# Substitutions in a Nanobody Directed at Ribosomal Protein uL22

## The starting design

The target was the large ribosomal subunit protein uL22 from a member of the Phycisphaerae, a protein that binds ribosomal RNA. The binder was a nanobody of 124 residues. Poses and outcomes alike were computed, not measured, and either could be mistaken.

Target sequence: MPYTNVHRGARISPTKVRPVMDLIRSKPIDQADSILRMCKRRAAVYILRALDAARENARSAGDLTSDQMRRLVVSDARVDSGPTMKRFQPKDRGRAHAIKKRTSHITIAVDVK

Starting design: EVQLVESGGGLVQPGGSLRLSCAASGRIDDSYILGWYRQAPGKGRELVAGILPALSVTGYADSVKGRFTISRDNAKNTLYLQMNSLRPEDTAVYYCAFLYVGSEDDDDDEYDYWGQGTLVTVSS

Predicted complex (target, then binder):
């Protein structure tokens, strides 16, 4: 039974999240943790929080032995597009430009393999 | 500053093989994910394969796992993608990218490098 966490509305574009997600998918959770901590990009911060929450959901459920907890892998690592927001940001010596800020819904699931 | 130039694309029949190369014109430190992306007509750009050299970790999209192999040659400063058992759905423009992962700043795209792309067509 997979243990899932979804972080909705992360203030980051899905295109920046997907490369890191693809590196951790199907990896043992301890290896995924190491990858995310080495990747200091903002995407890794959001993903690490979702990974930690999924691991804690597995621990709190109480259905797994310590050996099974050690054997958790990232069974799903998925990003979906969230709402796009229009912002104005200073540029060119104080002139504002309209920009689009994309958001993401980050899903991490862990399961025993 | 680093420039990336892809090569090796072309027309190939289903079941065939191609090897993509990405030559880099400068040195980077271990704070990058080195990767191949592709964009099929009418679709978004997706990661195909990536390497994080600092941890010797590779990752693959599920659709190419077992068929594609990413590798690099540090001496030649070149990233490779070996593509075997090609299918029509692998048809896309393939891009080499070095994505910076050494900072948590919001503007980290500023340090990313992208190639111009090389077309791969898989058709009878």
């Amino acid at each position: 039974m997979p243990y899932t966490n979804v972080h909705r509305g992360a203030r980051i574009s899905p295109t920046k999240v997907r490369p890191v997600m693809d590196l951790i998918r199907s990896k043992p959770i301890d290896q995924a943790d190491s990858i995310l901590r080495m990747c200091k990009r903002r995407a890794a911060v959001y993903i690490l929080r979702a990974l930690d929450a999924a691991r804690e959901n597995a621990r709190s459920a109480g259905d797994l032995t310590s050996d099974q907890m050690r054997r958790l892998v990232v069974s799903d690592a998925r990003v979906d597009s969230g709402p796009t927001m229009k912002r104005f940001q200073p540029k060119d010596r104080g002139r504002a430009h309209a920009i689009k800020k994309r958001t993401s819904h980050i899903t991490i699931a862990v399961d025993v393999k | 500053e680093v420039q990336l130039v892809e090569s090796g694309g072309g027309l190939v029949q289903p079941g065939g093989s191609l090897r993509l190369s990405c030559a880099a014109s400068g040195r980077i430190d271990d704070s990058y994910i080195l990767g191949w992306y592709r964009q099929a007509p009418g679709k978004g750009r997706e990661l195909v394969a990536g390497i994080l050299p600092a941890l010797s970790v590779t990752g693959y999209a599920d659709s190419v796992k077992g068929r594609f192999t990413i590798s690099r040659d540090n001496a030649k400063n070149t990233l490779y993608l070996q593509m075997n058992s090609l299918r029509p759905e692998d048809t896309a423009v393939y891009y080499c990218a070095f994505l910076y992962v050494g900072s948590e700043d919001d503007d980290d795209d500023e340090y990313d490098y992208w190639g111009q792309g090389t077309l791969v067509t898989v058709s009878s």

Residues were numbered sequentially along each chain. In the modelled starting pose, the nanobody sat on a helical face of uL22 and an adjoining basic loop. Its Ile33, Ala54, Leu55 and Val57 met the target's Leu23, Ile35 and Met38, while Leu99 lay against Pro19. The long third loop (CDR3) was rich in acids: Asp106 paired with the target's Arg42, Asp108 and Asp112 with Arg41, and Asp109 with Lys16. Backbone hydrogen bonds from Val101, Ser103 and Glu104 reached Lys40 and Arg41.

## Trial 1: Val57 to Phe, Tyr100 to Phe, Ser103 to Gln

Val57, in the second loop (CDR2), touched the target's Ile35. In CDR3, Tyr100 and Ser103 each made a backbone hydrogen bond to Arg41. If these substitutions were made, binding to the target would likely be poorer, so the starting design was retained. The variant had no reliable modelled pose, and the three effects could not be separated. The larger Phe57 may have been harder to accommodate.

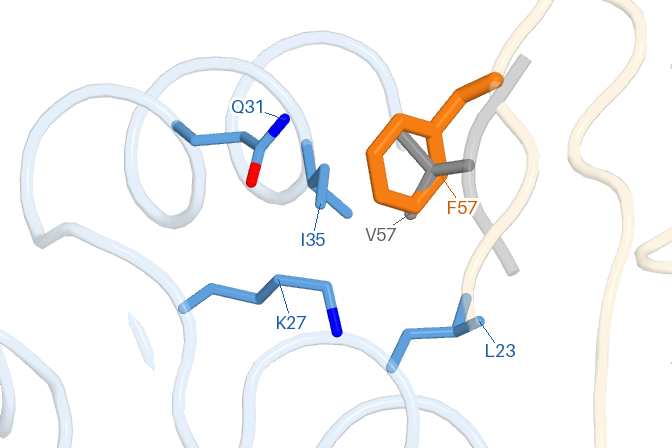
Close-up of Val57 to Phe, with the old side chain in gray, the new one in orange, and the target's Leu23, Lys27, Gln31 and Ile35 in blue. Dashes in these pictures mark polar contacts in a single prediction; some don't hold up in repeat predictions, and the text doesn't count them.

## Trial 2: Ile33 to Val, Leu52 to Asn

Ile33, in the first loop (CDR1), rested on the target's Leu23. Leu52, in CDR2, lay at the edge of contact with Leu23, Ile35, Met38 and Cys39. The variant's predicted binding underperformed the best design so far, and neither substitution was kept. No new contacts could be read with confidence. Both changes reduced hydrophobic surface, and Asn52 placed a polar group near largely nonpolar residues, which probably suited this patch less well.

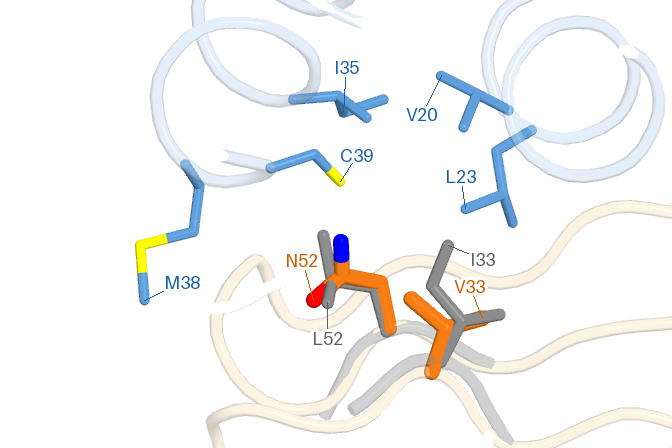
Close-up of Ile33 to Val and Leu52 to Asn, laid onto the earlier design's pose, with the target's Val20, Leu23, Ile35, Met38 and Cys39.

## Trial 3: Gly50 to Val, Glu110 to Asp

Gly50, at the start of CDR2, made only slight contact with the target's Leu23, and Glu110 in CDR3 made no lasting contact. The variant was scored against the best design so far, and its predicted binding was judged better. Both substitutions were carried forward. Val50 now met Asp22 and Leu23, whereas Asp110 still touched nothing steadily. The pose also shifted, bringing Ile33 to Val20 and Val57 to Leu23. A likely contribution came from the hydrophobic side chain that glycine lacks, although the pair was tested together.

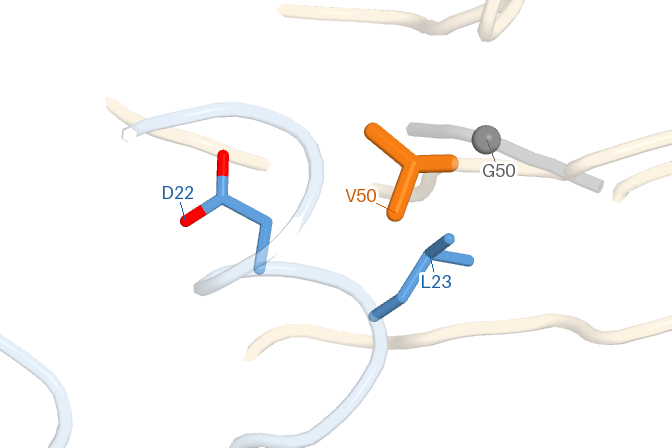
Close-up of Gly50 to Val, with the target's Asp22 and Leu23.

## Trial 4: Tyr100 to Val

After the shift in pose, Tyr100 made only marginal contact with the target's Lys16. If Tyr100 were replaced by Val, binding to the target would likely be better, and the substitution was carried forward. Val100 made a backbone hydrogen bond to Arg41. Elsewhere, Ile33 reached Cys39, and Leu47 and Val50 both reached Pro19, while Ile33 gave up Pro19 and Val20. The smaller side chain may have let the nonpolar residues around it settle more favourably.

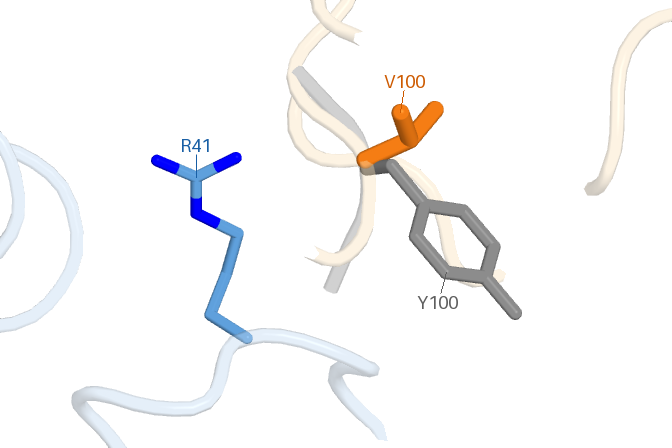
Close-up of Tyr100 to Val, with the old binder laid onto the new pose and the target's Arg41 shown.

## Trial 5: Thr58 to Ala, Leu99 to Val, Asp107 to Glu

Thr58 made a backbone hydrogen bond to the target's Lys27, Leu99 lay against Pro19 and Arg41, and Asp107 formed a salt bridge with Arg42. The variant's predicted binding fell far below that of the best design so far, which stood unchanged. With no dependable pose, the loss could not be assigned to one residue. The shorter Val99 may have filled the space beside Pro19 less well.

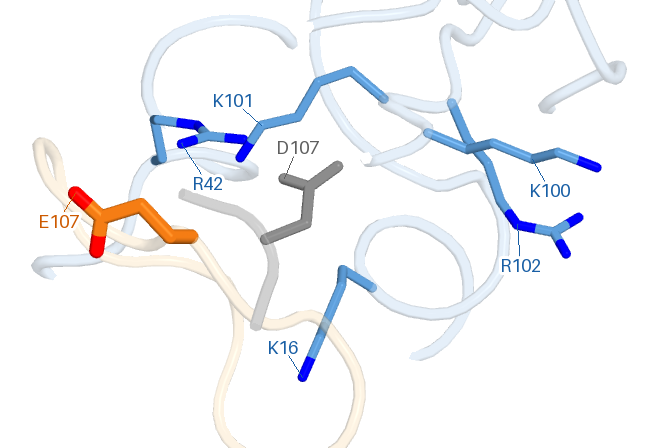
Close-up of Asp107 to Glu, with the target's Lys16, Arg42, Lys100, Lys101 and Arg102.

## Trial 6: Asp106 to Leu, Asp112 to Leu

Asp106 came only marginally near the target's Lys101, while Asp112 held a salt bridge with Arg41. The variant was scored against the best design so far, and its predicted binding was judged far worse. Neither leucine was kept. The new pose was too uncertain to interpret, but leucine cannot pair with a basic residue, so losing the charge at position 112 was a plausible cause.

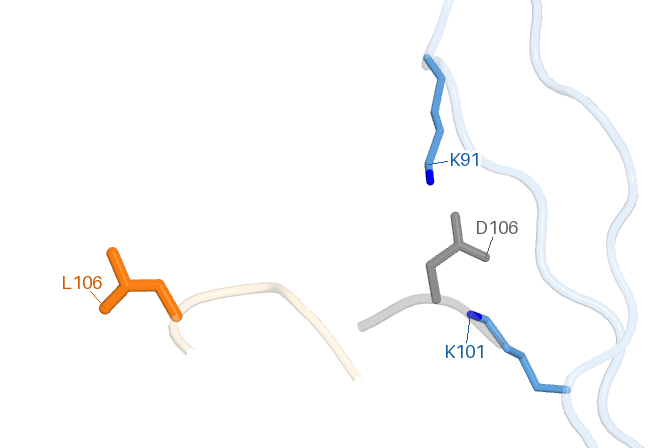
Close-up of Asp106 to Leu, laid onto the earlier design's pose, with the target's Lys91 and Lys101.

## Trial 7: Leu99 to Ile, Asp110 to Glu

Leu99 again rested on the target's Pro19 and Arg41, and Asp110 now formed a salt bridge with Lys16. If both substitutions were made, binding to the target would likely be much poorer, and the best design so far was left as it was. Both replacements preserved the chemical character of the originals, which suggests that side-chain shape or length mattered. Without a trustworthy pose, it was unclear at which position.

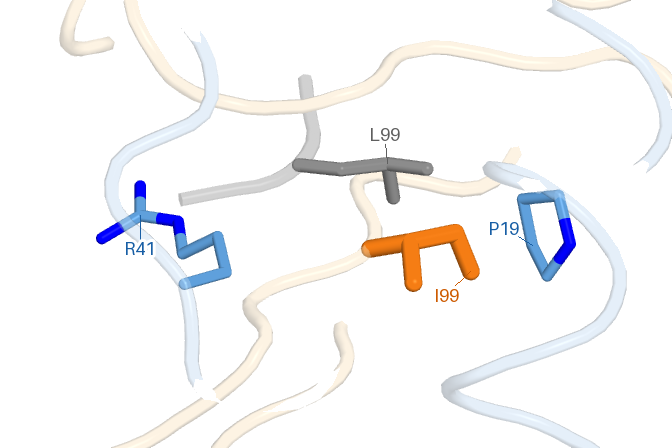
Close-up of Leu99 to Ile, with the target's Pro19 and Arg41.

## Trial 8: Ala54 to Ser, Val100 to Tyr

Ala54, in CDR2, touched the target's Met38, and Val100 made its backbone hydrogen bond to Arg41. The variant's predicted binding underperformed the best design so far, so both original residues stayed. Neither new residue made a steady contact. Ile33 regained Pro19 but lost Cys39, and Leu47 and Val50 both lost Pro19. The bulk of Tyr100 may have disturbed this nonpolar contact, though Ser54 could also have contributed.

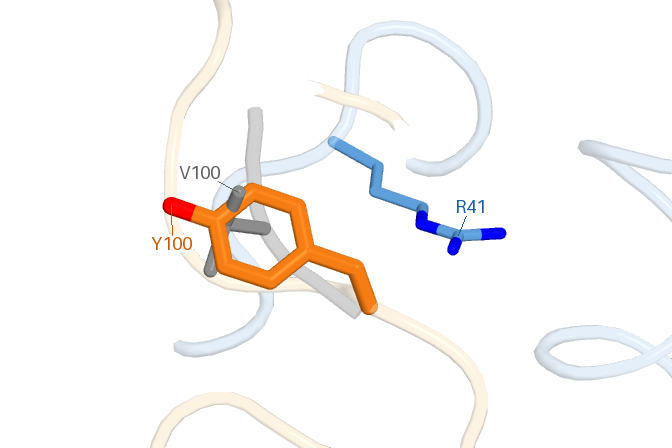
Close-up of Val100 to Tyr, with the target's Arg41.

## Trial 9: Glu104 to Leu

Glu104, in CDR3, lay against the target's Arg42. The variant was scored against the best design so far, and its predicted binding was judged worse, so Glu104 was retained. Leu104 made no steady contact. Replacing an acid with a neutral side chain probably weakened the attraction to this basic part of the target.

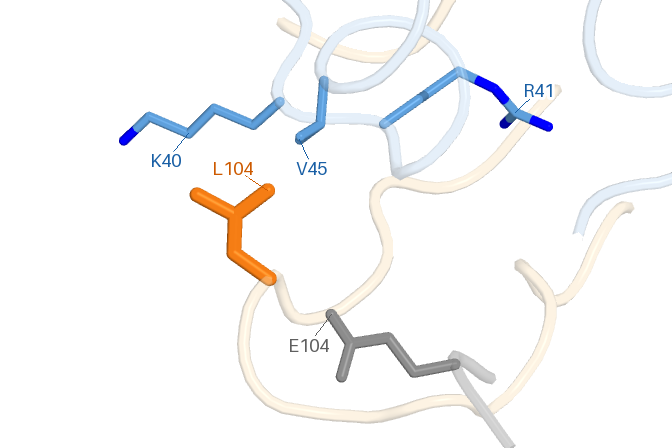
Close-up of Glu104 to Leu, with the old binder laid onto the new pose and the target's Lys40, Arg41 and Val45 shown.

## Trial 10: Val50 to Ile

Val50 touched the target's Pro19, Asp22 and Leu23. If Val50 were replaced by Ile, binding to the target would likely be poorer, and valine was kept. Ile50 touched the same three residues, but the neighbouring Leu47 lost Pro19. The slightly larger side chain may have crowded its surroundings.

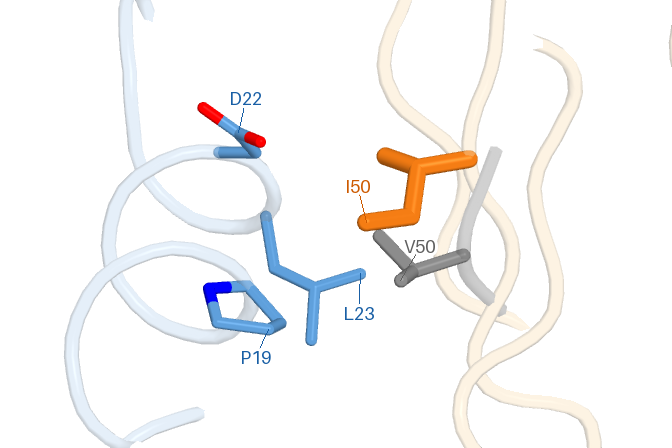
Close-up of Val50 to Ile, with the target's Pro19, Asp22 and Leu23.

## Trial 11: Ser31 to Tyr

Ser31, in CDR1, lay against the target's Lys40. The variant's predicted binding fell far short of the best design so far, and Ser31 remained. No dependable contacts could be assigned to Tyr31. The position may have had too little room for a large aromatic ring.

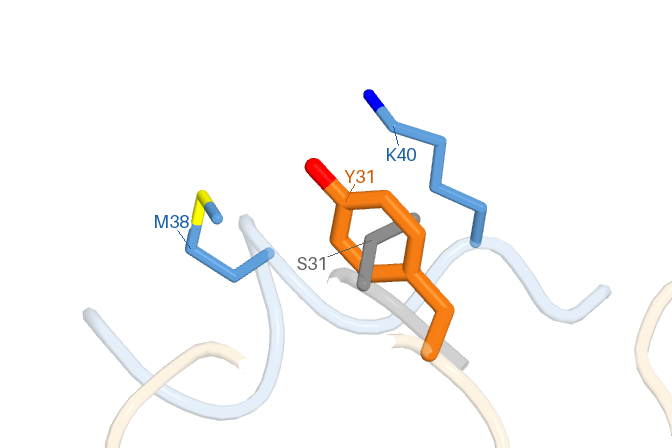
Close-up of Ser31 to Tyr, with the target's Met38 and Lys40.

## Trial 12: Val50 to Gly

This substitution tested position 50 alone, where Val50 met the target's Pro19, Asp22 and Leu23. The variant was scored against the best design so far, and its predicted binding was judged worse. Val50 was retained. Gly50 kept only a faint contact with Leu23, and Leu52 also lost Leu23. New contacts from Asp29 and Ser31, including hydrogen bonds from Ser31 to Met38 and Lys40, did not make up the difference. The missing hydrophobic side chain was the likely reason.

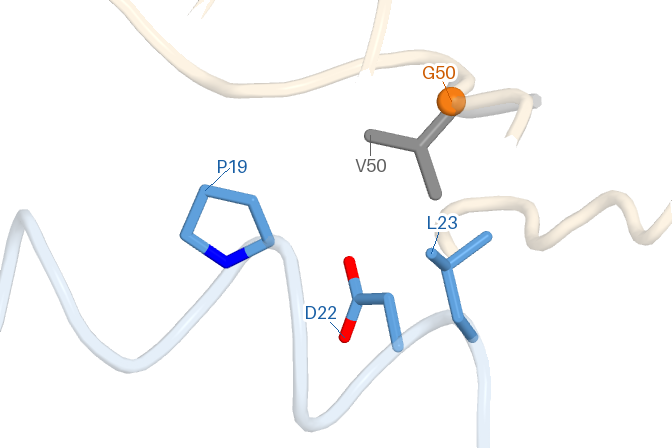
Close-up of Val50 to Gly, with the target's Pro19, Asp22 and Leu23.

## Trial 13: Val50 to Gly, Leu55 to Gly

Val50 held the contacts described above, and Leu55, also in CDR2, covered the target's Ser34, Ile35 and Met38. If both were replaced by Gly, binding to the target would likely be much poorer, and neither change was kept. The pose could not be trusted, but removing two hydrophobic side chains probably stripped away much of the nonpolar contact.

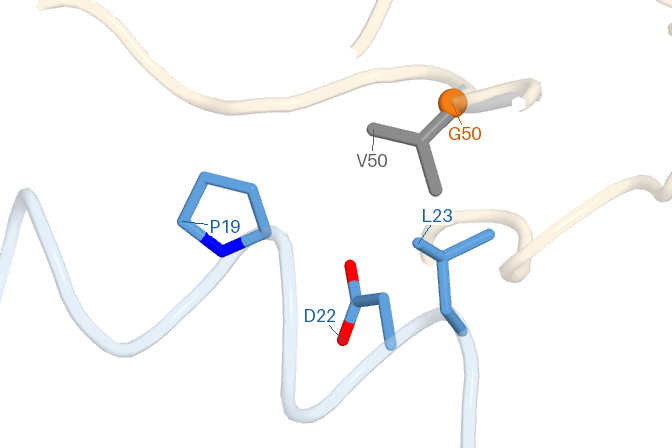
Close-up of Val50 to Gly, laid onto the earlier design's pose, with the target's Pro19, Asp22 and Leu23.

## Trial 14: Gly102 to Ala, Asp106 to Gly, Asp109 to His

All three residues belonged to CDR3. Gly102 and Asp109 had no steady contact with the target, and Asp106 only grazed Lys101. The variant's predicted binding outperformed the best design so far, and all three substitutions were carried forward. None of the new residues touched the target steadily. The gains lay nearby: Val101 met Arg41, and Asp110 formed a salt bridge with the same residue. Fewer acids may have eased repulsion within the loop, but the contacts did not show which substitution mattered.

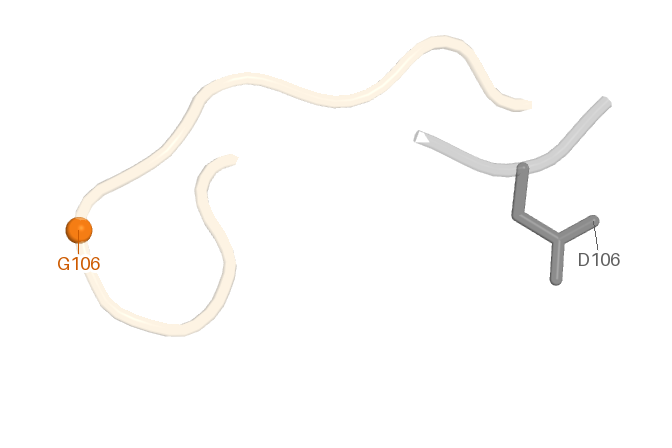
Close-up of Asp106 to Gly, with the old binder laid onto the new pose and no target residue near enough to be drawn.

## Trial 15: Ile33 to Leu, Val50 to Gly, Val57 to Gly

Ile33 touched the target's Leu23 and Cys39, Val50 touched Pro19, Asp22 and Leu23, and Val57 touched Ile35. The variant was scored against the best design so far, and its predicted binding was judged far worse. None of the three was kept. No reliable pose was available, though the two glycines removed hydrophobic side chains from the contact surface, a probable part of the loss.

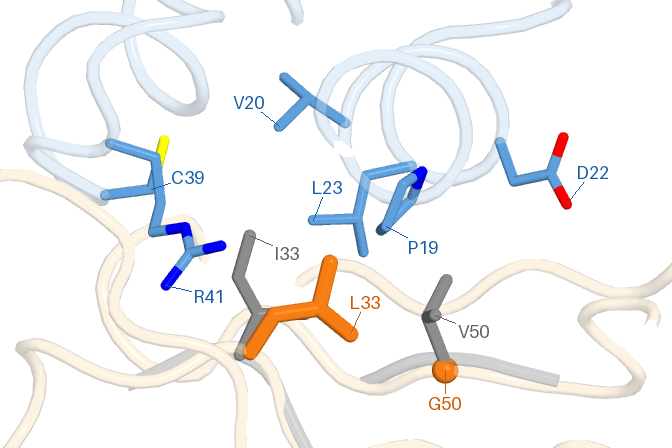
Close-up of Ile33 to Leu and Val50 to Gly, laid onto the earlier design's pose, with the target's Pro19, Val20, Asp22, Leu23, Cys39 and Arg41.

## Trial 16: Val100 to Lys

Val100 made a backbone hydrogen bond to the target's Arg41. If Val100 were replaced by Lys, binding to the target would likely be much poorer, so valine stayed. The hydrogen bond survived, but Val101 lost its contact with Arg41. A positive charge beside a basic region was probably unfavourable.

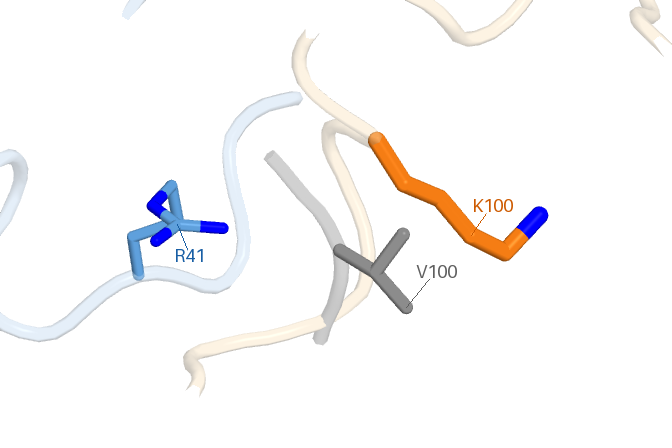
Close-up of Val100 to Lys, with the target's Arg41.

## Trial 17: Val100 to Tyr

Here tyrosine was tested at position 100 by itself, again replacing a valine with a backbone hydrogen bond to the target's Arg41. The variant's predicted binding fell well below the best design so far, and Val100 was retained. The hydrogen bond persisted, and Val101 gained contacts with Cys39 and Lys40. However, Ile33 lost Cys39, and Leu47 and Val50 lost Pro19. The larger side chain may have displaced these nonpolar contacts.

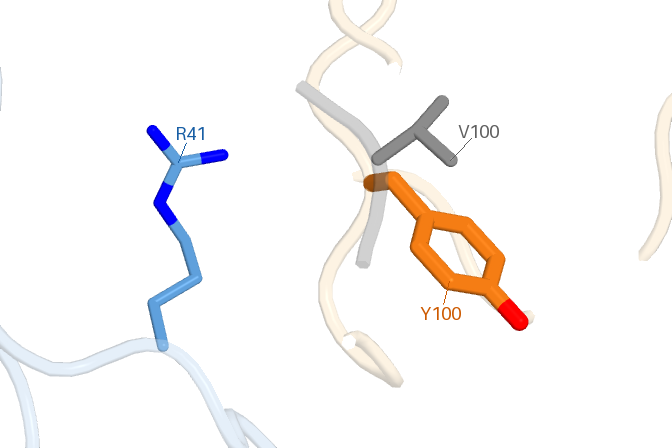
Close-up of Val100 to Tyr, with the target's Arg41.

## Trial 18: Leu99 to Met, Tyr111 to Trp

Leu99 lay against the target's Pro19 and Arg41, and Tyr111 made a backbone hydrogen bond to Arg41. The variant was scored against the best design so far, and its predicted binding was judged far worse. Neither substitution was kept. Met99 preserved both contacts, but Trp111 made none that lasted. The pose shifted, and Ile33, Val50 and Leu52 each lost a nonpolar contact. The larger Trp111 may have forced this shift, although the pair was not separated.

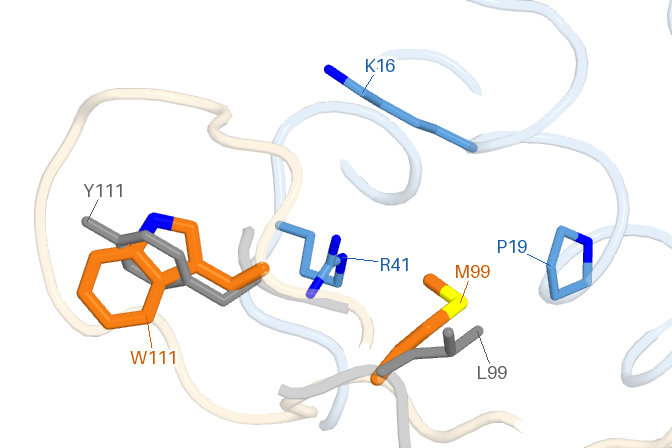
Close-up of Leu99 to Met and Tyr111 to Trp, with the target's Lys16, Pro19 and Arg41.

## The final design

The best design overall was the one reached in Trial 14. It carried Gly50 to Val, Tyr100 to Val, Gly102 to Ala, Asp106 to Gly, Asp109 to His and Glu110 to Asp, and its predicted binding was far better than that of the starting design.

Final design: EVQLVESGGGLVQPGGSLRLSCAASGRIDDSYILGWYRQAPGKGRELVAVILPALSVTGYADSVKGRFTISRDNAKNTLYLQMNSLRPEDTAVYYCAFLVVASEDGDDHDYDYWGQGTLVTVSS

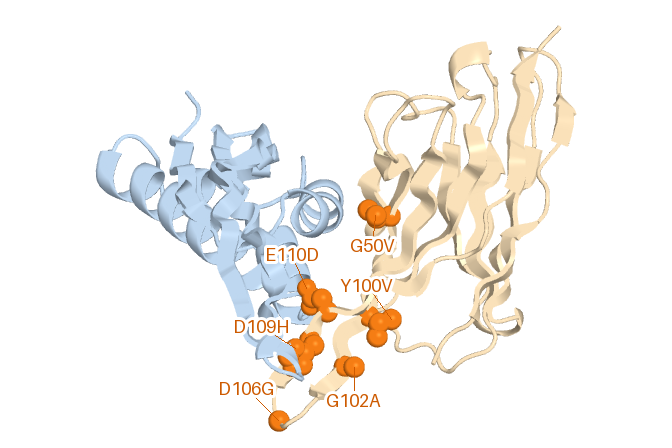
The whole final complex, with the target in pale blue, the binder in pale orange, and the side chains that differ from the start as orange spheres.

## What this target wants from a binder

The predictions favored a hydrophobic centre flanked by acids. On the binder, Ile33, Leu47, Val50, Leu52, Leu55 and Val57 covered the target's Pro19, Leu23, Ile35, Met38 and Cys39. Position 50 was the best tested of these: valine was favored over both glycine and isoleucine when each was tried alone. Cutting back the others was also unfavorable, but only in combined substitutions.

Position 100 favored a small, uncharged valine. Tyrosine and lysine were each predicted to be worse there, even though the backbone hydrogen bond to Arg41 remained. Leu99 was best left alone, since valine, isoleucine and methionine all accompanied large predicted losses, always alongside another change.

Near the target's Lys16, Arg41 and Arg42, acids were favored where they made contact. Asp110 and Asp112 supplied salt bridges in the final model, and losing Glu104 alone was predicted to hurt. Yet more acid was not always better, as the design improved when Asp106 and Asp109 were replaced together with Gly102. The predictions advised against a bulky aromatic at position 31, added positive charge at position 100, and glycine in the hydrophobic centre.